The target is a site-specific integrase from Escherichia coli.

Target sequence: MCAPNTIDTYARGVNDWLAFCHSVALTAAVAGRDTVALYVRSLHTGRQLAAATIRHRLTVVRLYNDWLCEEGIRERNPVRRGVWKTEGKEKLV

Starting nanobody (VHH), numbered sequentially along the chain: EVQLVESGGGLVQAGESLRLSCAASGSIENILLVGWYRQPPGKQREGVAAIDMISTPYYAESVKGRFAISKANAKNTVYLQMNSLRPEDTAVYYCKVRRISTSYWGQGTQVTVSS

This is the structural model for those sequences.
Amino acid sequence: MCAPNTIDTYARGVNDWLAFCHSVALTAAVAGRDTVALYVRSLHTGRQLAAATIRHRLTVVRLYNDWLCEEGIRERNPVRRGVWKTEGKEKLV
Amino acid sequence: EVQLVESGGGLVQAGESLRLSCAASGSIENILLVGWYRQPPGKQREGVAAIDMISTPYYAESVKGRFAISKANAKNTVYLQMNSLRPEDTAVYYCKVRRISTSYWGQGTQVTVSS
């Protein structure tokens, strides 16, 4: 069995993302890049989370959407690869 | 470990209904997604329906309007109500649970729809 902290952290992140999608009347199957940008803004401006914490939350969202693609629930992952590279930070500004 | 027990399969006539159950036990905290998959004779396994942590259902196009996924959290059980069954719905149906690092599959239950 995996360590409880690791499982709990990812499950909380997925639940947080799902709740955000619901708050803007979307499901995870249709939430797009613009929704991810709004989520990041809510974490940064609304909840004042540190950049490292926000990057972790985006990693969780990306992994969950990879699974939705694998399961056939959606075609494309809305979290762009490379958006969190050191020079490009359009989602975290 | 998660243990899955599927039930409710059988032989029915076209147009009839069946209800599949998937009871989960063991380390069931933080299940992210529960799904039903089916493998028709001579074909690859395909997704049928899934339900997420906030009970949002998702369906394959071929079953929308006929099948309904639901869950009973108090019983740790996920259901697939299958209405208006057709011969092409004939398959072994599998329950799958997804956690962060691991997926768990049930043993499968046979559904056979005769015309």

All structures and binding effects described here come from computation, and none is a laboratory measurement.

The first variant carries Asp52Tyr in the nanobody's CDR2, and its predicted binding is weaker than that of the starting design, which is the initial baseline. Asp52 rests against Leu18 on a target helix. With tyrosine there, the complex cannot be modelled reliably, so the ring's contacts are unknown. A large aromatic group might seem a natural partner for leucine, but it may be too bulky for the space that the short aspartate occupies. Asp52 stays.

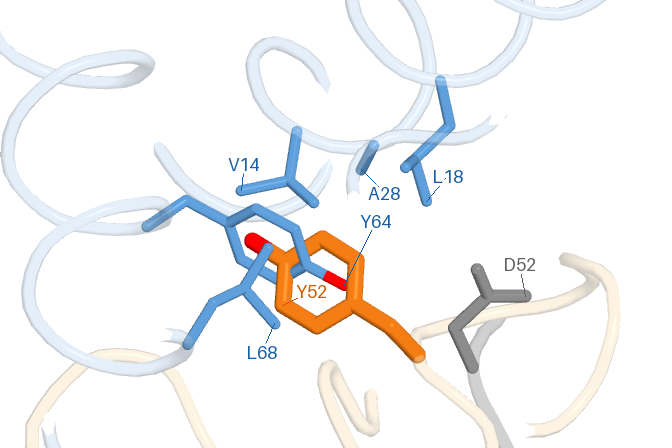
Asp52Tyr superimposed on the baseline pose, with the old side chain in gray, the new one in orange and target Val14, Leu18, Ala28, Tyr64 and Leu68 in blue. Dashes in these pictures mark polar contacts in a single prediction; only those that persist from model to model count as bonds in the text.

Asn30Ser, in CDR1, leaves predicted binding about the same. Asparagine lies against target Ile7 and Ala11, whereas the shorter serine only grazes Ile7. Giving up that packing costs nothing evident, which suggests that it contributes little. The baseline is unchanged.

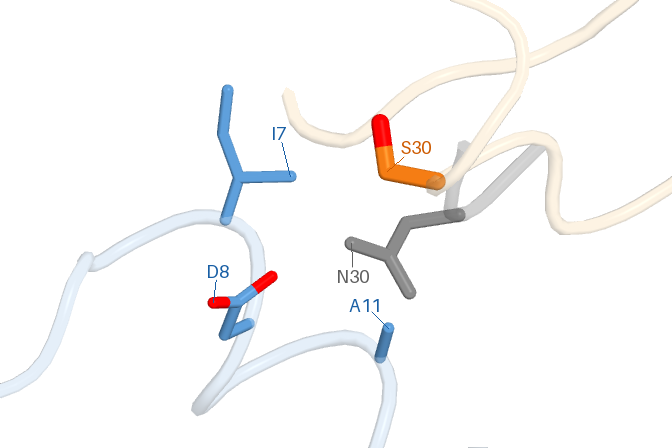
Asn30Ser beside target Ile7, Asp8 and Ala11.

Tyr58Ile, in CDR2, is disfavored by the calculation. The tyrosine contacts Ala29 and Ile73, both in target loops, and the isoleucine variant has no dependable binding pose. Isoleucine is hydrophobic enough for such neighbors, but it is shorter, branched and lacks both the ring and the hydroxyl. The position seems to need more than a nonpolar side chain, and tyrosine is retained.

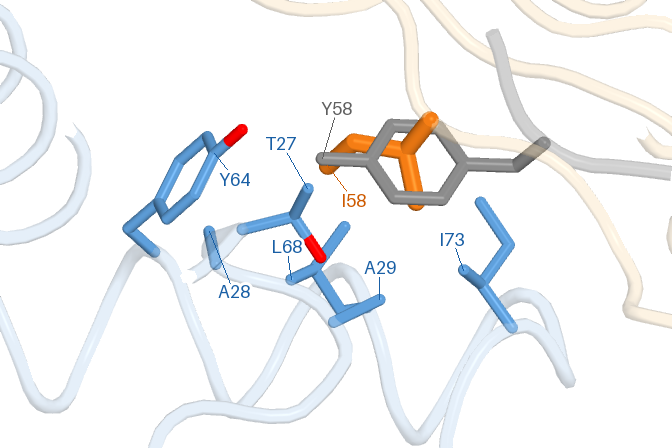
Tyr58Ile with target Thr27, Ala28, Ala29, Tyr64, Leu68 and Ile73.

With Ser101Phe, in CDR3, predicted binding is stronger. The small, polar serine has no lasting contact with the target, while phenylalanine reaches Ile7 and Tyr10 on a target helix. Elsewhere, the nanobody's Lys96 now packs against target Glu71, already its salt-bridge partner. An aromatic ring suits an aliphatic and an aromatic neighbor, and the gain probably comes from covering nonpolar surface that serine leaves unused. This variant becomes the baseline.

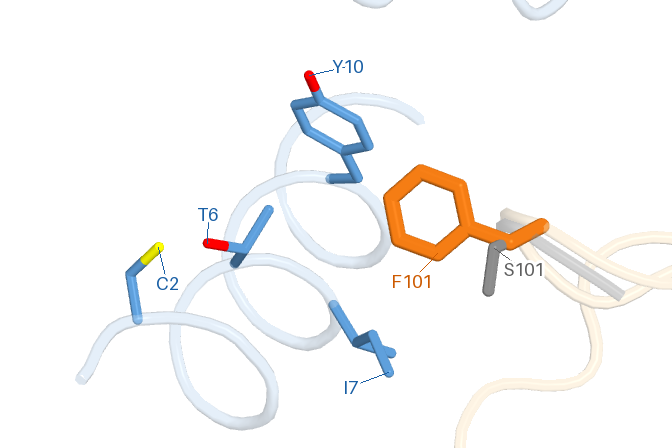
Ser101Phe near target Cys2, Thr6, Ile7 and Tyr10.

The adjacent CDR3 substitution Ile100Val is favored by the calculation. Valine is isoleucine with one carbon removed, and it meets the same target residues: Ile7, Tyr10 and Trp67. The new contact appears in CDR1, where the nanobody's Leu32 reaches target Tyr64. One plausible reading is that the smaller side chain still fills its hydrophobic site while letting the neighboring loop settle closer to the target. Val100 joins Phe101 in the baseline.

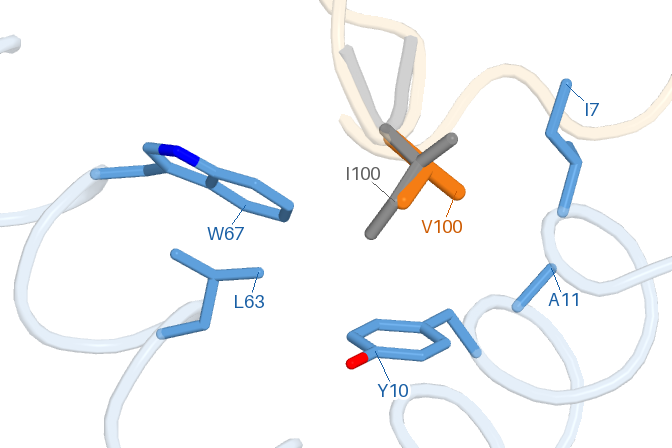
Ile100Val among target Ile7, Tyr10, Ala11, Leu63 and Trp67.

Tyr58Phe makes predicted binding much weaker. In the current baseline, this CDR2 tyrosine lies against target Thr27, Ala29 and Ile73. Phenylalanine keeps the ring and removes only the hydroxyl, yet the variant yields no trustworthy model of the complex. Since isoleucine also lacks that group, the hydroxyl may be what both replacements are missing. No hydrogen bond from it to the target is seen, however, so the contacts do not explain its importance. Tyr58 remains.

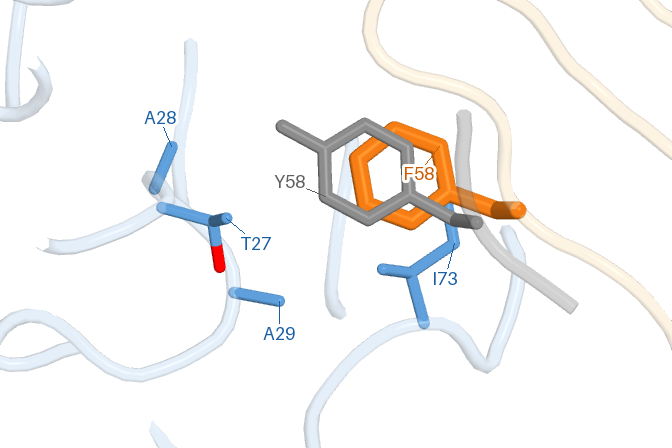
Tyr58Phe next to target Thr27, Ala28, Ala29 and Ile73.

The calculation strongly disfavors Arg98Pro, in CDR3. Arginine does two jobs here, packing against target Trp67 and forming a salt bridge with target Glu70. Proline has neither the reach nor the charge for that role, and its ring restricts the backbone, which could distort the loop that also carries Val100 and Phe101. The variant cannot be placed on the target with confidence, and the loss of the side chain cannot be separated from a possible change in loop shape. The baseline keeps Arg98.

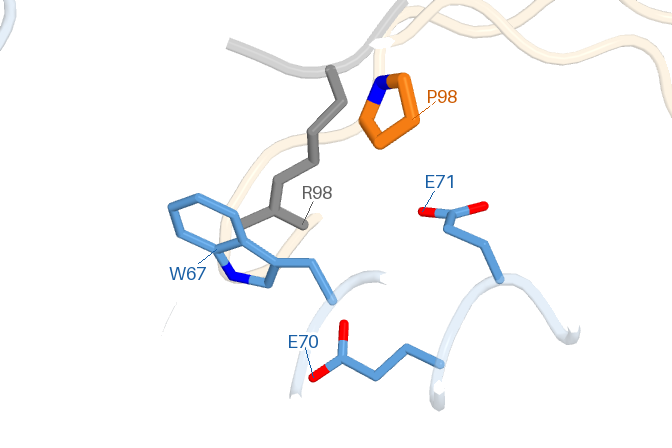
Arg98Pro overlaid on the baseline pose, with target Trp67, Glu70 and Glu71.

For Leu33Arg, in CDR1, predicted binding is far weaker. Leucine sits against target Glu71 and Ile73, and no reliable pose emerges with arginine in its place. A nearby glutamate might appear to invite a positive charge, but Glu71 already pairs with the nanobody's Lys96. Arginine probably brings a long, charged group into a space better suited to a compact hydrophobic one, where shedding its surrounding water would be costly. Leucine is kept.

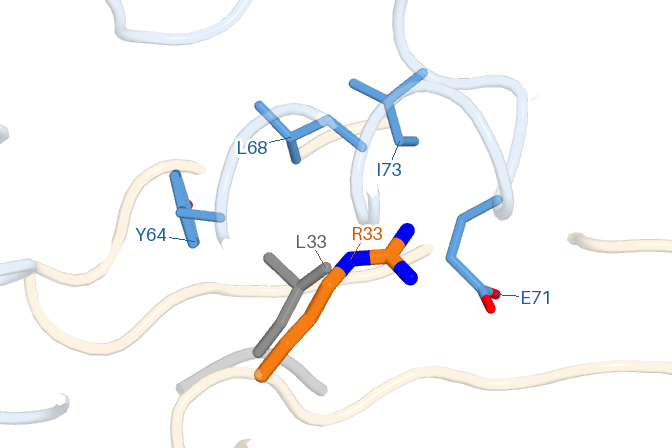
Leu33Arg with target Tyr64, Leu68, Glu71 and Ile73.

Thr56Ala, in CDR2, is heavily disfavored by the calculation. Threonine touches Thr27 in a target loop, while alanine makes no consistent contact with the target. The losses extend to the other two CDRs: Leu32 parts from target Tyr64, and Phe101 from target Tyr10. This pattern suggests that the modest threonine contact helps set the angle of the whole nanobody, so that trimming it loosens packing some distance away. Thr56 stays in the baseline.

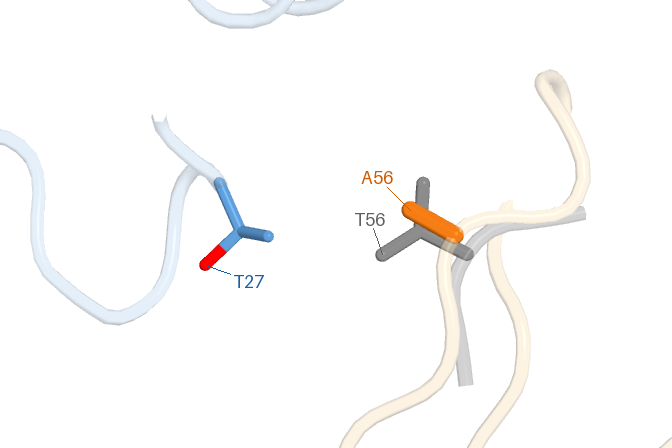
Thr56Ala opposite target Thr27.

Leu32Ile, in CDR1, gives stronger predicted binding. Both isomers contact Ala11, Val14, Tyr64 and Trp67, a largely nonpolar patch on the target's helices. The differences show up in the nanobody's CDR3, where Arg98 gains a salt bridge with target Glu71 and Phe101 now reaches target Trp67. Isoleucine branches closer to the backbone than leucine does, and that change of shape at constant size may seat the nanobody in a way that brings CDR3 into better contact. The baseline now carries Leu32Ile/Ile100Val/Ser101Phe.

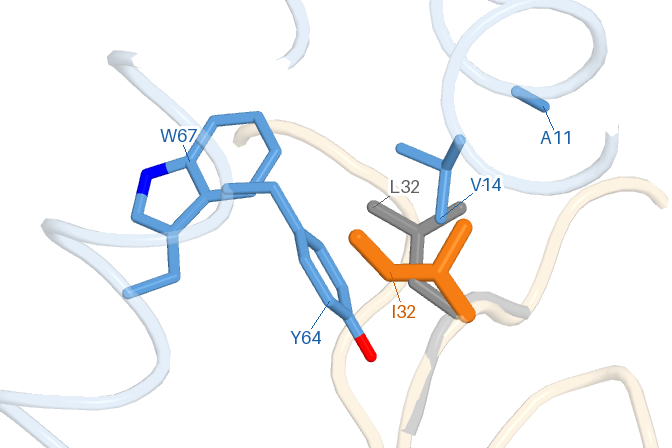
Leu32Ile against target Ala11, Val14, Tyr64 and Trp67.

With Asp52Lys, predicted binding is much weaker. The CDR2 aspartate still rests on target Leu18, and the lysine variant gives no convincing arrangement of the two proteins. Lysine reverses the charge and is also considerably longer. What it shares with the earlier tyrosine is greater size, so crowding is a possible cause, although these two variants cannot separate size from charge. Aspartate is retained.

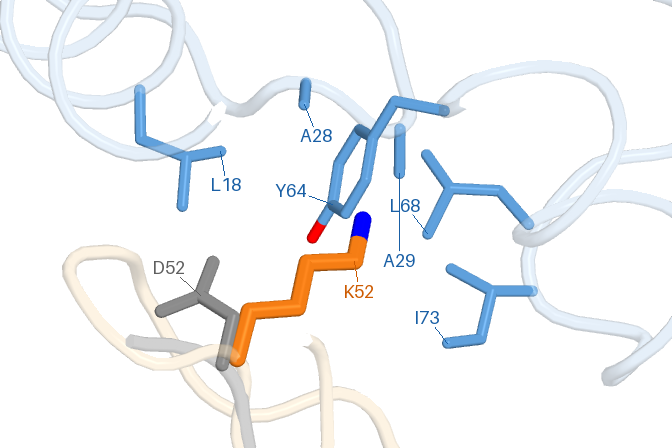
Asp52Lys superimposed on the baseline pose, with target Leu18, Ala28, Ala29, Tyr64, Leu68 and Ile73.

Val100Ile, which restores the original CDR3 residue, is disfavored by the calculation. In the present baseline, valine contacts target Ile7, Tyr10, Ala11 and Trp67. Isoleucine keeps Ile7, Tyr10 and Trp67 but loses Ala11, and the nanobody's Ile32 also comes away from target Ala11 and Val14. The extra carbon seems to act as a spacer that holds CDR1 off the helix. Valine is thus preferred with either leucine or isoleucine at position 32, and it stays.

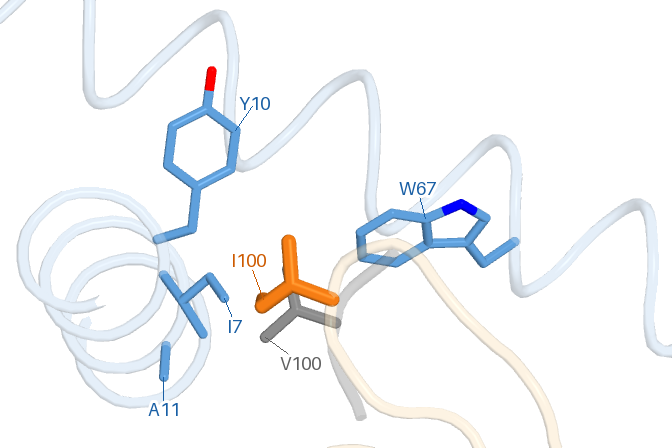
Val100Ile among target Ile7, Tyr10, Ala11 and Trp67.

Asn30Tyr produces no clear change in predicted binding. In this baseline, the CDR1 asparagine packs against target Ile7 and Ala11 and also forms a hydrogen bond with target Asp8. Tyrosine preserves all of these interactions and adds packing against Asp8. There is evidently room for a large ring, but the added contact brings no benefit, perhaps because the position lies at the rim of the interface and remains partly exposed to water. Asn30 is kept.

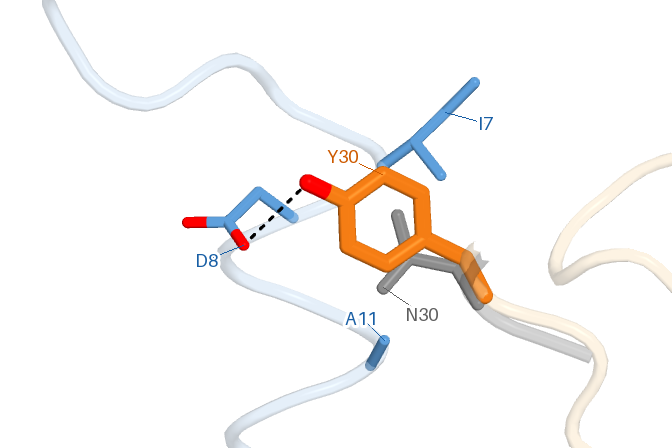
Asn30Tyr beside target Ile7, Asp8 and Ala11.

The calculation is similarly indifferent to Asn30Ala. Alanine cannot make the side-chain hydrogen bond to target Asp8, and it only brushes Ile7, Asp8 and Ala11. Meanwhile, Arg99 in the nanobody's CDR3 comes into contact with target Ile7. Either that contact offsets the loss or the asparagine's interactions are worth little to begin with. In both cases the hydrogen bond appears dispensable, and the baseline stands.

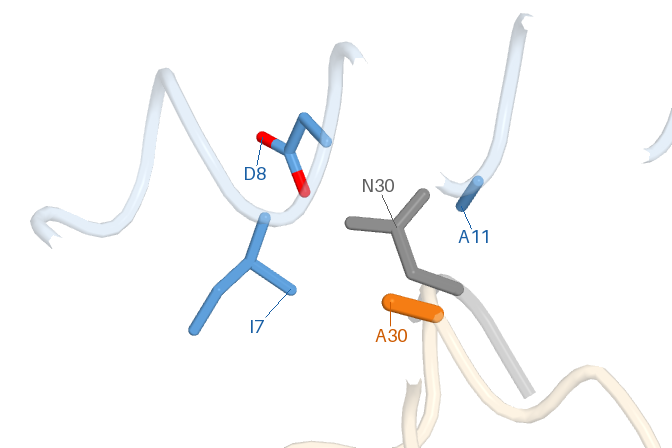
Asn30Ala with target Ile7, Asp8 and Ala11.

Asn30Gln leads to weaker predicted binding. Glutamine carries the same amide as asparagine on a chain one carbon longer. It keeps the contact with target Ile7 but loses both Ala11 and the hydrogen bond to Asp8, and the nanobody's Phe101 separates from target Trp67. Size alone is an unlikely cause, since tyrosine is tolerated, and so is the missing hydrogen bond, since alanine is tolerated too. The disturbance at Phe101 may matter more, though the contacts do not show how glutamine causes it. Asparagine remains.

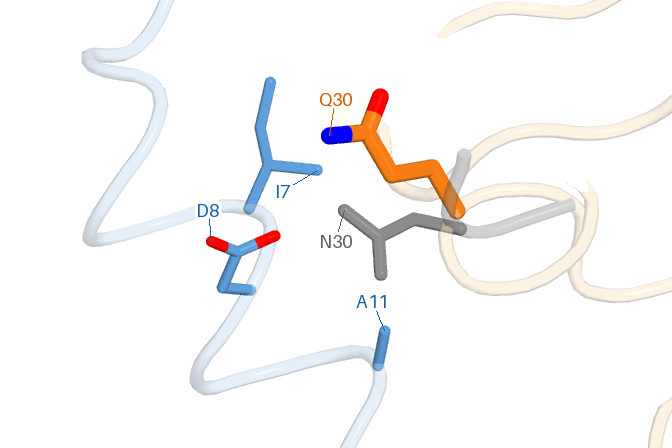
Asn30Gln near target Ile7, Asp8 and Ala11.

Asn30Ser, now made on the baseline with three substitutions, again leaves predicted binding essentially unchanged. Serine gives up the packing against target Ile7 and Ala11 but still forms a hydrogen bond with Asp8. As in the alanine variant, the nanobody's Arg99 picks up a contact with Ile7. Getting the same outcome in two backgrounds supports the view that packing at position 30 adds little. The substitution is not carried forward.

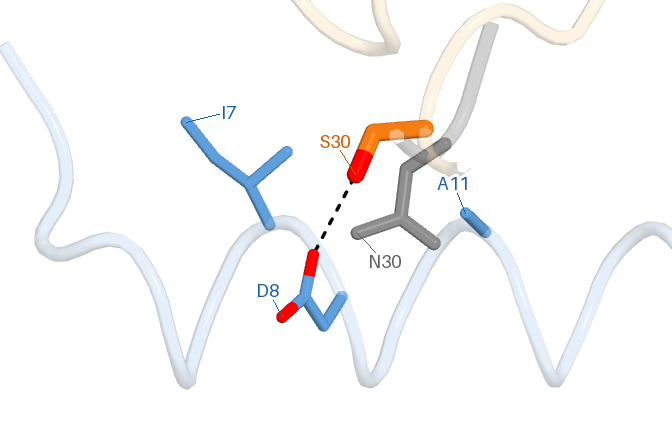
Asn30Ser with the baseline nanobody superimposed on the variant's pose, beside target Ile7, Asp8 and Ala11.

Asp52Glu, in CDR2, is strongly disfavored by the calculation. Glutamate keeps the negative charge and adds just one carbon, yet the aspartate's contact with target Leu18 gives way to a complex that cannot be modelled dependably. Charge alone therefore cannot account for the preference. Tyrosine, lysine and glutamate are all longer than aspartate, which points to limited space or to a role for the short carboxylate in shaping CDR2. The contact with Leu18 does not settle which, and Asp52 stays.

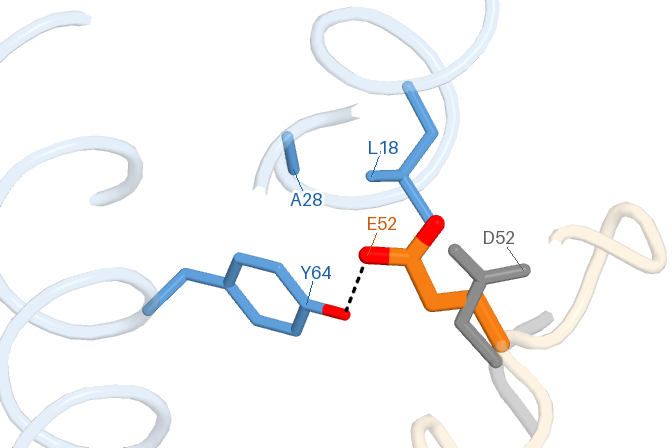
Asp52Glu with target Leu18, Ala28 and Tyr64.

The best design overall carries Leu32Ile/Ile100Val/Ser101Phe. Its predicted binding is much stronger than that of the starting nanobody, and its interface is modelled with confidence.

Final nanobody sequence: EVQLVESGGGLVQAGESLRLSCAASGSIENIILVGWYRQPPGKQREGVAAIDMISTPYYAESVKGRFAISKANAKNTVYLQMNSLRPEDTAVYYCKVRRVFTSYWGQGTQVTVSS

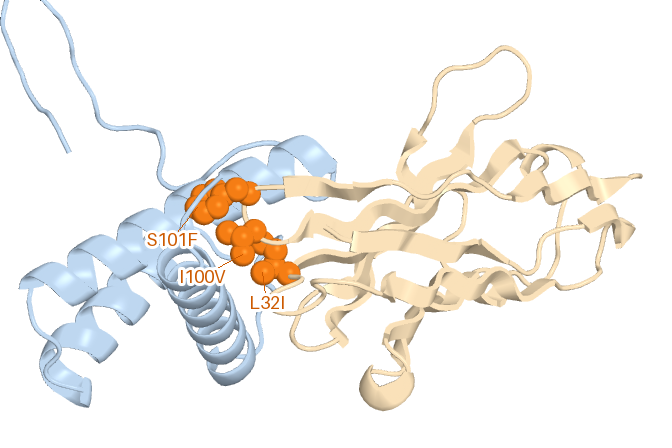
The final complex, with the target in pale blue, the nanobody in pale orange and the substituted side chains Ile32, Val100 and Phe101 as orange spheres.

The predictions favor a binder that covers the target's nonpolar helical surface, formed by Ile7, Tyr10, Ala11, Val14, Tyr64 and Trp67, with closely fitting hydrophobic side chains. In the nanobody, that means isoleucine at position 32, the compact valine at 100 and an aromatic ring at 101, where phenylalanine ends up against target Cys2, Tyr10 and Trp67. Leu33 extends this surface onto target Tyr64, Leu68 and Ile73, while Met53 and Ile54, neither of which is varied, contact the helix bearing Val14 and Leu18. Shape appears to count for more than bulk, and small changes can alter the contacts of a neighboring loop.

Beside that patch, target Glu70 and Glu71 are met by positive and polar groups. The nanobody's Arg98 forms salt bridges with both while lying against Trp67, Lys96 pairs with Glu71, and framework Tyr37 makes a hydrogen bond to it. In CDR2, the calculation favors keeping the short Asp52 by target Leu18, Thr56 against Thr27, and Tyr58, hydroxyl included, against Ala29 and Ile73.

The predictions argue against longer side chains at nanobody position 52, alanine at 56, phenylalanine or isoleucine at 58, arginine at 33, proline at 98 and the extra carbon of isoleucine at 100. Position 30 accepts asparagine, serine, alanine or tyrosine with little computed difference, though glutamine is disfavored there.